Mutations in a minibinder designed against LuxR

Target, the transcriptional activator protein LuxR from Rhodobacterales: MEVSLERILVAKTIEDAWEVLLNTMQDFGFHNVLYGFTRFHTEQGFGDNADHLVLTNLGSDYVQGYFDEGRYKHGPVVNWAADNDGVCSWSYISEIYETLSEKARETVEFNRTFGVSHGYTIGFRNGTKRSKGAIGLSMLPFTGTQAQADAIWKENGNKISILCNVFHLKIMSLPLELRQLTARQREVLEWVGDGKTCADVAQIMGLTSATVEKHLKLARDALDAETTAQAILKASLLNQFYKR

Starting binder, 64 residues: SKDKLSKKEVILTLAILMIIIKILKNMDEEQRKITKATINFVLDLAIKYDSELVEEVRKILDKV

The predicted pose of the binder on its target:
Amino acid sequence: MEVSLERILVAKTIEDAWEVLLNTMQDFGFHNVLYGFTRFHTEQGFGDNADHLVLTNLGSDYVQGYFDEGRYKHGPVVNWAADNDGVCSWSYISEIYETLSEKARETVEFNRTFGVSHGYTIGFRNGTKRSKGAIGLSMLPFTGTQAQADAIWKENGNKISILCNVFHLKIMSLPLELRQLTARQREVLEWVGDGKTCADVAQIMGLTSATVEKHLKLARDALDAETTAQAILKASLLNQFYKR
Amino acid sequence: SKDKLSKKEVILTLAILMIIIKILKNMDEEQRKITKATINFVLDLAIKYDSELVEEVRKILDKV
């Protein structure tokens, strides 16, 4: 876990942090990871696309049926995470199966058809009434067992819980680096990223070339980038990820 | 048991938290509340490994 913590500490993109988390969970024995976070959870689900984030290595057919078609809203573990923080073994599903609504049972059966049946969920502590976050860690589809998941958790559960919460913190902090850009700094980076020279940008924006260079320097400083190319890459990756 | 954090893992965890604490002032109120809640949750998980160091970090967090 030491190397994973070091890599999360220095990660500059959501993709880098995600790859560290995914690889580390797989090394523990959890094949699939599903991370979800929103600042504006409602009874109707996640808020606007700009206000929520879903990261997973589960396939597109699963994502469509579980998220896009709304089955997650009736999931027993998702409902547990709405009122709880901490750790939930998916043995919980079997313990309460006879009390589940028809819609909840349909979600459980949907997950079974994809082999998403055994694992653990961590519910993140909600800081506000509207925020909600959780991470699901599942065994290899159709071959992993809940007994195997429980054995992994008995040996590693505190480490896994700390790493997942540290990952969640890192995800929440990365957008602040991009938000440090002023509207002018962002506009200048976008034109330069499109191949415009500083003189071209000055003409386009009605500024001096010296003012454009000043905005570029401030944008590099704000993104902790040594070069304008690094600043463009960091800004583009963050914008692309959150706009989806 | 194998589920024990090493001294270095505790220090790295708390170092990550300290970096995030330094930028809390740059967050809007809602994001700051969410982030502080999650930091406190990590401190609660870590306290059994080094209560003195965790409580020093919590004191710093409480001033922000």

The site is a mostly helical surface of the target, with Leu5, Leu9, Ile162, Val166, Leu169 and Met172 forming a nonpolar stretch. Around it lie the target's N-terminus, a polar segment from Glu155 to Lys159, and loops bearing Arg39, Arg125 and Thr128. The binder meets it with an N-terminal loop and two helices. All structures and binding changes here are computed, not measured in the laboratory. Each design is built from and compared with the working design, the best so far, which is initially the starting binder.

K8D+I16Y+I23M leaves predicted binding about the same. In the binder's first helix, Asp8 gives up salt bridges to target Glu2 and Glu6 and puts like charge near Glu2. Tyr16 leaves target Leu5 but hydrogen bonds to Ser173, while Met23 rests against Leu176. Gains and losses may cancel, and the mutations are not kept.

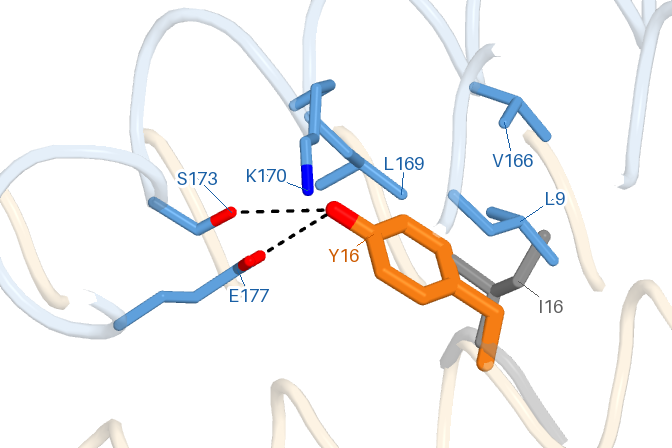
I16Y near target Leu9, Val166, Lys170 and Ser173, with the old binder superposed on the new pose; old side chains are gray, new ones orange and target residues blue. Here and below, any dashes link polar atoms that lie close in one sampled model; a bond that most other predictions lack is treated as absent in the text.

L5F+D28E+L45G is computed to be unfavorable. Phe5, in the N-terminal loop, exchanges target Met1 for Asn158, and Glu28, between the helices, loses the salt bridge to target Arg39. Gly45 removes the second-helix side chain that covered target Ser161 and Ile162. That lost packing is a plausible cost, although no mutation is tested separately.

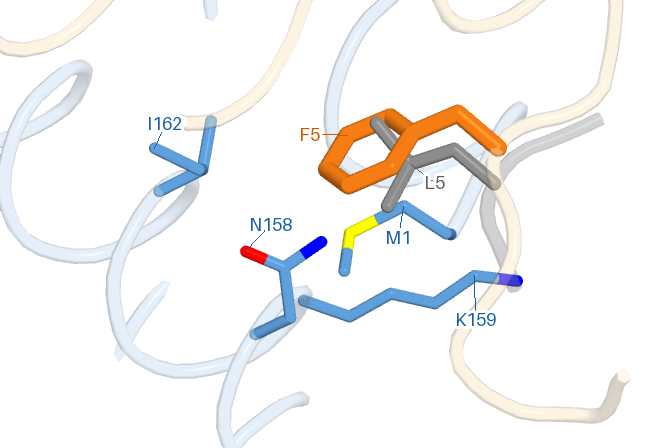
L5F with target Met1, Asn158, Lys159 and Ile162.

E9Q+M27F+E30A also ranks lower. Gln9 still hydrogen bonds to target Glu2 but leaves Leu5, Phe27 shifts from target Leu176 to Ser173, and Ala30 hardly reaches Thr128. Binder Lys8 loses its salt bridge to Glu2, and binder Asp3 its backbone bond to target Glu155. The cost cannot be assigned to any one change.

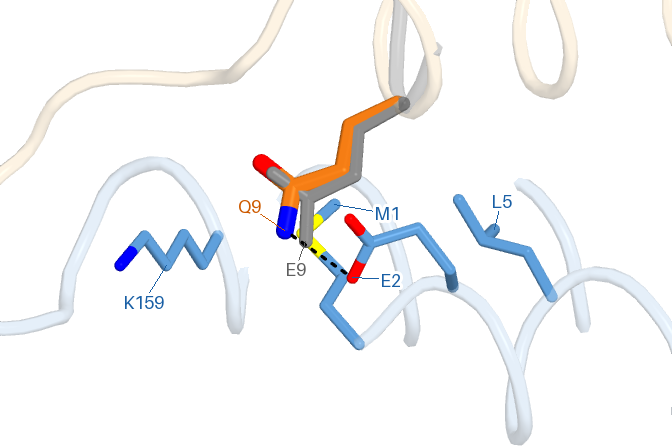
E9Q near target Met1, Glu2, Leu5 and Lys159, with the old binder superposed on the new pose.

With Y49L, the modelled interaction gets weaker. Tyr49, on the second helix, hydrogen bonds to target Asn158, whereas the shorter, nonpolar leucine makes no consistent target contact. Reach and a polar tip therefore seem useful here, and tyrosine stays.

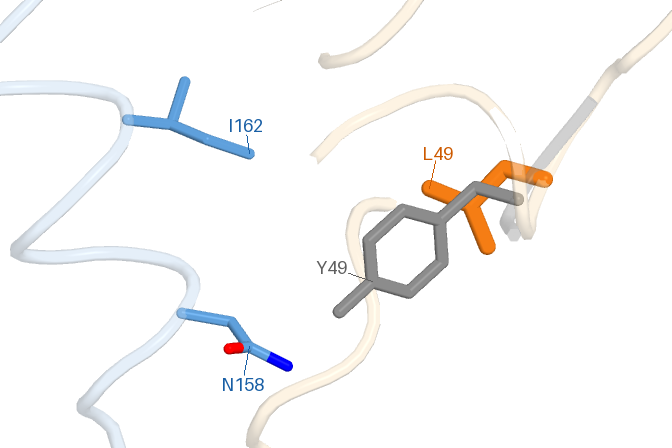
Y49L with target Asn158 and Ile162.

T38H makes little predicted difference. Thr38, on the second helix, lies against target Leu169 and Met172. Histidine leaves Met172, reaches Phe124, Arg125 and His168, and hydrogen bonds to Asn165, but binder Lys33 and Ile34 lose target contacts. The larger side chain appears to redistribute packing without improving it.

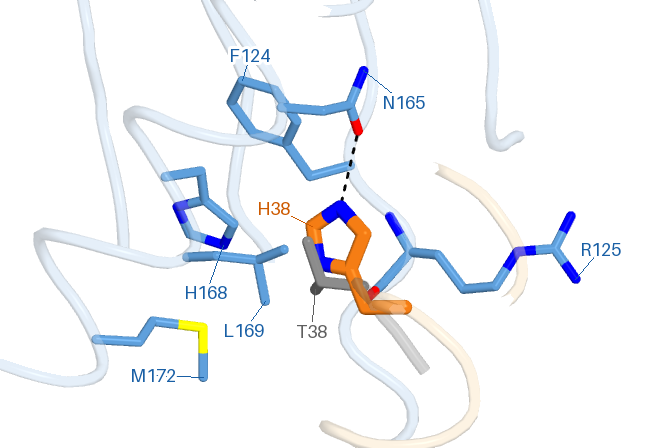
T38H among target Phe124, Arg125, Asn165, His168, Leu169 and Met172.

I19Q gives a predicted gain. Ile19, on the first helix, simply touches target Leu9, while glutamine hydrogen bonds to the Leu9 backbone and to Lys170. Binder Ala15 and Ile16 also gain contacts with target Leu9 and Ile8, respectively. An amide probably suits this edge of the nonpolar stretch because polar partners are within reach. I19Q enters the working design.

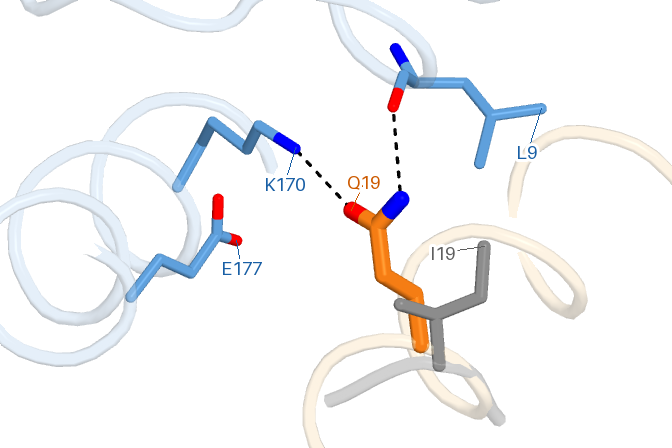
I19Q with target Leu9, Lys170 and Glu177.

D3N ranks about level with the new working design. Asparagine keeps the loop's hydrogen bonds to the backbone of target Glu155, Gly157 and Asn158, but loses those to the Lys159 backbone and the Asn158 side chain. Binder Glu9 gains a salt bridge to Lys159. The negative charge at position 3 seems dispensable, but the mutation is not adopted here.

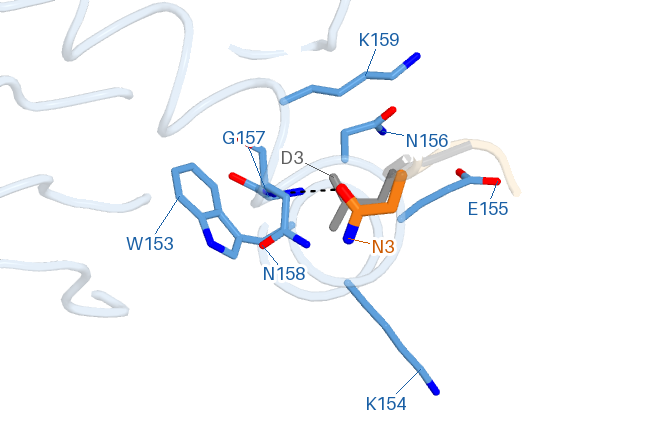
D3N beside the target segment from Trp153 to Lys159.

I20Y is computed to be neutral. The first-helix tyrosine retains isoleucine's contacts with target Leu169 and Ser173 and adds Lys170. Meanwhile, binder Lys2 and Asp3 lose hydrogen bonds to target Lys159, which may offset the extra packing.

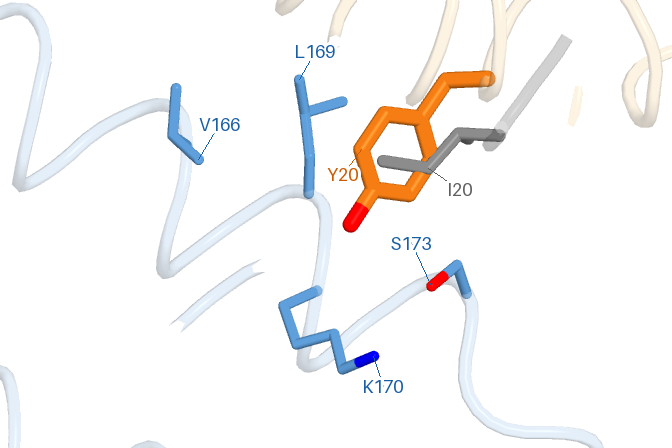
I20Y with target Val166, Leu169, Lys170 and Ser173.

E30D has no clear effect on predicted binding. Glu30, early in the second helix, rests against target Thr128, and the shorter aspartate only grazes Thr128 and Arg39. The original contact probably contributes little.

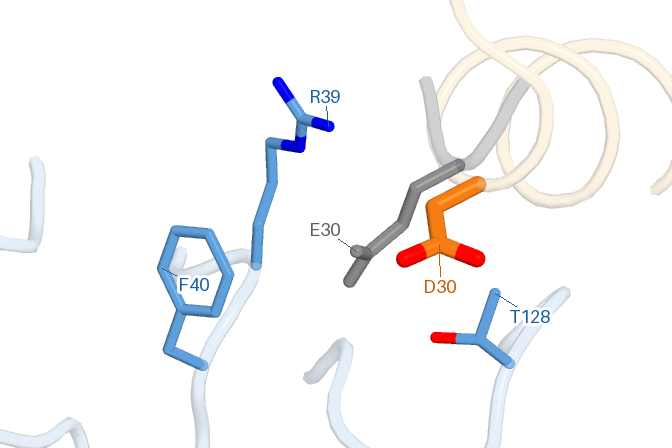
E30D with target Arg39, Phe40 and Thr128.

For K33A, the ranking is essentially unchanged. Shortening this second-helix lysine removes most of its contact with target Thr128, while binder Glu30 gains a salt bridge to target Lys214. A long side chain does not appear necessary at position 33.

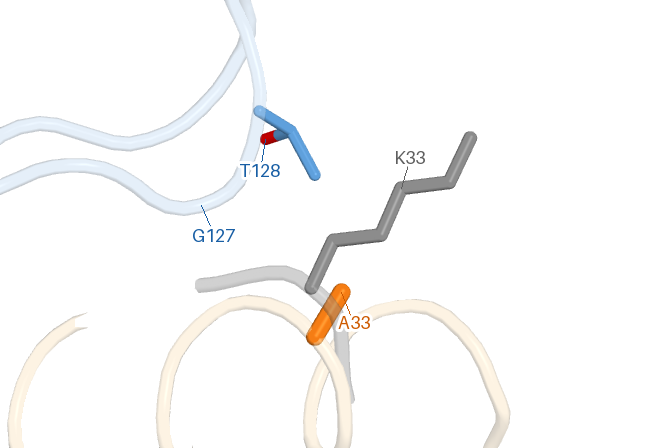
K33A with target Gly127 and Thr128.

I34D brings neither a predicted gain nor a loss. Ile34, on the second helix, contacts target Phe37, Ser131 and Met172. Aspartate instead forms a salt bridge to Arg39 and hydrogen bonds to Thr128, Ser131 and the Gly127 backbone. These bonds may only repay the lost nonpolar contact and the cost of taking a carboxylate out of water.

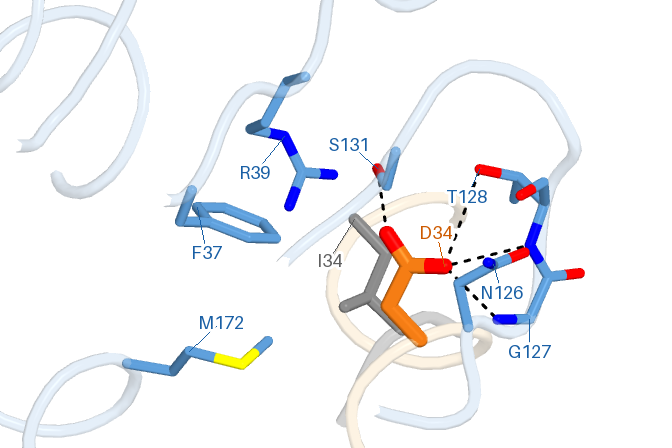
I34D among target Phe37, Arg39, Gly127, Thr128, Ser131 and Met172.

D3N+T38V+F41V is a better predicted binder. Asn3 adds a hydrogen bond to the backbone of target Lys154, and binder Glu9 again pairs with target Lys159. Val38 replaces threonine's hydroxyl with a methyl group, keeping target Leu169 and Met172 and adding Asn165 and His168. Val41 keeps target Arg125 but gives up phenylalanine's contact with Asn165, and binder Asp44 loses its salt bridge to Arg125. Because D3N alone is neutral, a closer fit of the second helix is a reasonable inference, but neither valine is tested alone. All three mutations join I19Q in the working design.

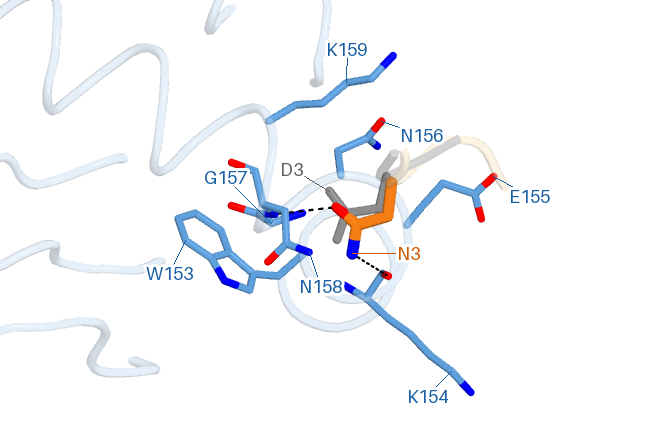
D3N beside target Lys154, Glu155, Asn156, Gly157, Asn158 and Lys159.

L17F+V41E+K48Y causes a large predicted loss. Phe17, on the first helix, meets target Leu169, and Tyr48, on the second, finds no lasting partner. Glu41 and binder Asp44 both form salt bridges to target Arg125, while binder Val42 shifts from target Val166 to Ile162 and binder Leu45 leaves Ser161. Added bulk or partly buried charge may unsettle the helices, but the contacts do not explain the size of the drop.

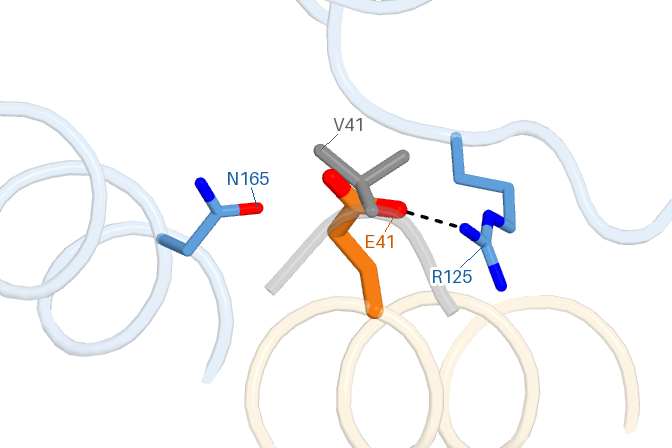
V41E with target Arg125 and Asn165.

N26Q leaves the modelled interaction much as it is. Asn26, at the end of the first helix, only brushes target Leu176 and Arg179, and glutamine holds no regular contact. The position appears peripheral.

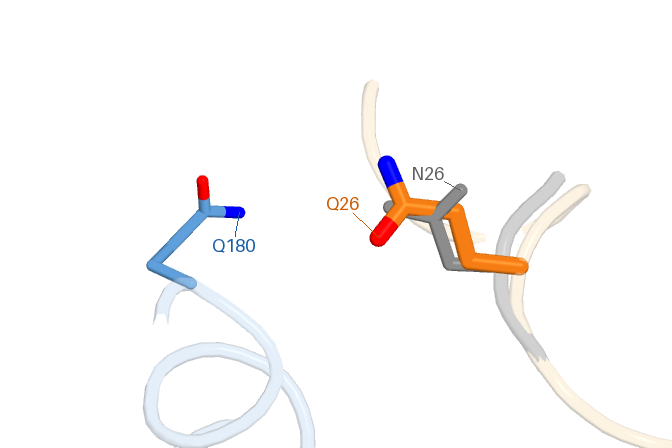
N26Q with target Gln180.

K2G+I34D+L45Y ranks alongside the working design. Gly2 trades a salt bridge to target Glu155 for a backbone hydrogen bond to Lys159, and Asp34 again bonds to the target's Thr128 loop. Tyr45 preserves contact with target Ser161 and Ile162 and adds a hydrogen bond to Ser161. Together with the earlier glycine variant, this is consistent with position 45 needing enough bulk to cover those residues.

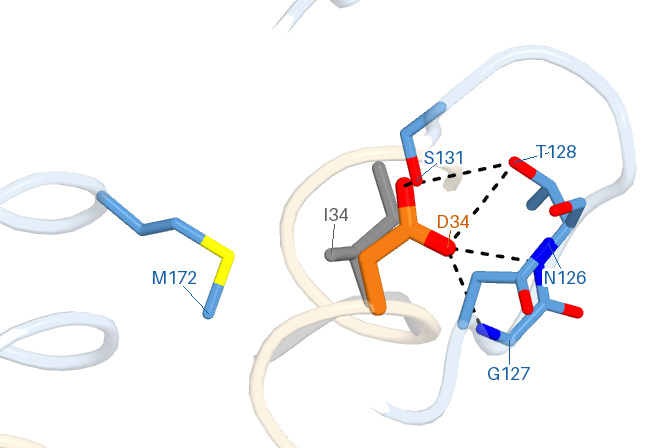
I34D with target Gly127, Thr128, Ser131 and Met172.

Q31E produces no appreciable predicted change. The second-helix glutamine is only loosely near target Arg39 and Met172, whereas glutamate forms a salt bridge to Arg179. However, binder Asp28 loses its bridge to Arg39, so one ion pair may simply replace another.

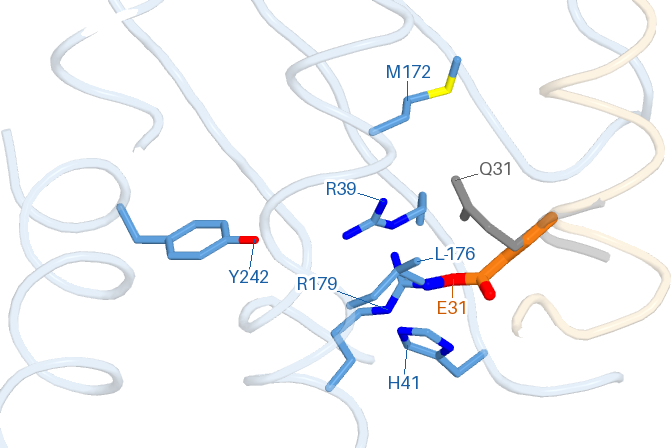
Q31E with target Arg39, Met172, Leu176 and Arg179.

Combining E30D+K33A+I34D is computed to be neutral. Asp30 pairs with target Arg130, Ala33 touches Gly127, and Asp34 hydrogen bonds to Ser131 and the backbone of Gly127 and Thr128. Binder Asp28 again loses target Arg39. These individually neutral mutations show no sign of reinforcing one another.

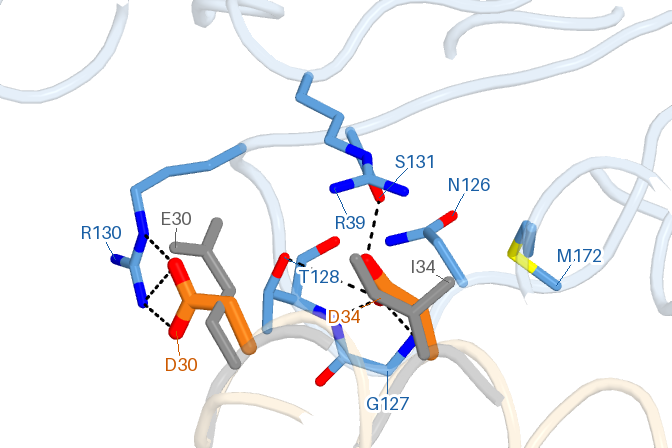
I34D and E30D with target Arg39, Gly127, Thr128, Arg130 and Ser131.

I34D alone, now on the valine-containing working design, once more ranks about the same. Aspartate exchanges contact with target Met172 for hydrogen bonds to the Thr128 loop, and the bridge from binder Asp28 to target Arg39 is lost. Position 34 appears to accept either chemistry, and isoleucine is retained.

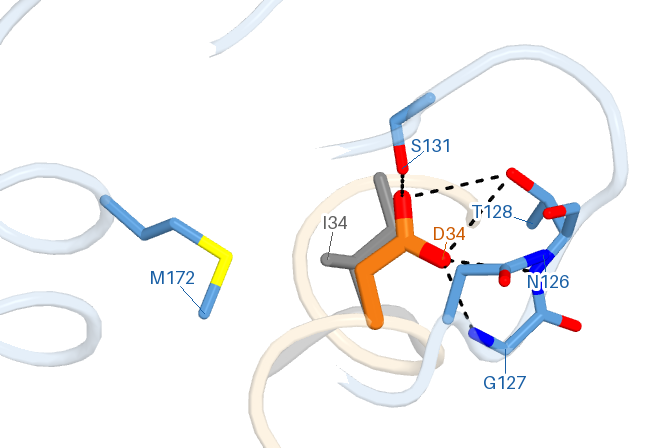
I34D with target Asn126, Gly127, Thr128, Ser131 and Met172.

The best design overall carries D3N+I19Q+T38V+F41V. It ranks higher than the starting binder, and its interface is predicted with confidence.

Final sequence: SKNKLSKKEVILTLAILMQIIKILKNMDEEQRKITKAVINVVLDLAIKYDSELVEEVRKILDKV

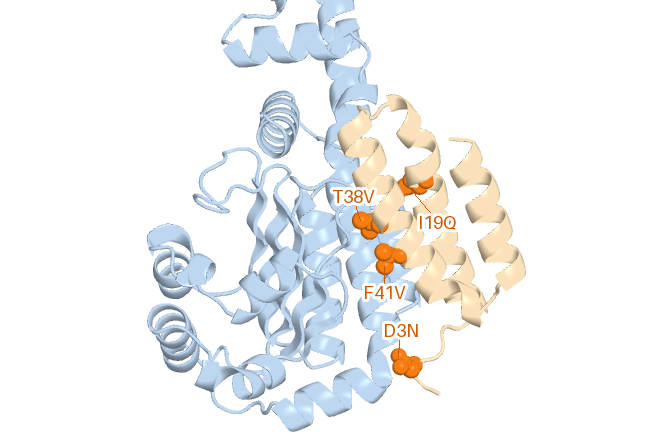
The final complex, with the target pale blue, the binder pale orange and side chains that differ from the start as orange spheres.

The predictions favor a nonpolar center with hydrogen bonds at its edges. In the best model, binder Leu12, Ile16 and Ile20 cover target Leu5, Leu9, Val166 and Leu169, while Val38, Val42 and Leu45 follow the target helix from Ser161 to Met172. Small nonpolar residues at binder positions 38 and 41 are favored as part of a combination, and position 45 appears to suit leucine or tyrosine. The clearest individual preferences are glutamine at 19, reaching target Lys170 and the Leu9 backbone, and tyrosine at 49, reaching target Asn158. Aspartate or asparagine at 3 holds the target backbone near Glu155, and binder Lys8 and Glu9 supply complementary charges near the target's N-terminus.

The predictions argue against leucine at binder position 49 and against the combinations L5F+D28E+L45G, E9Q+M27F+E30A and especially L17F+V41E+K48Y, although the mutations responsible within them are unknown. The changes tried at positions 26, 30, 31, 33 and 34 are tolerated on their own but bring no predicted benefit, even when they add salt bridges or hydrogen bonds.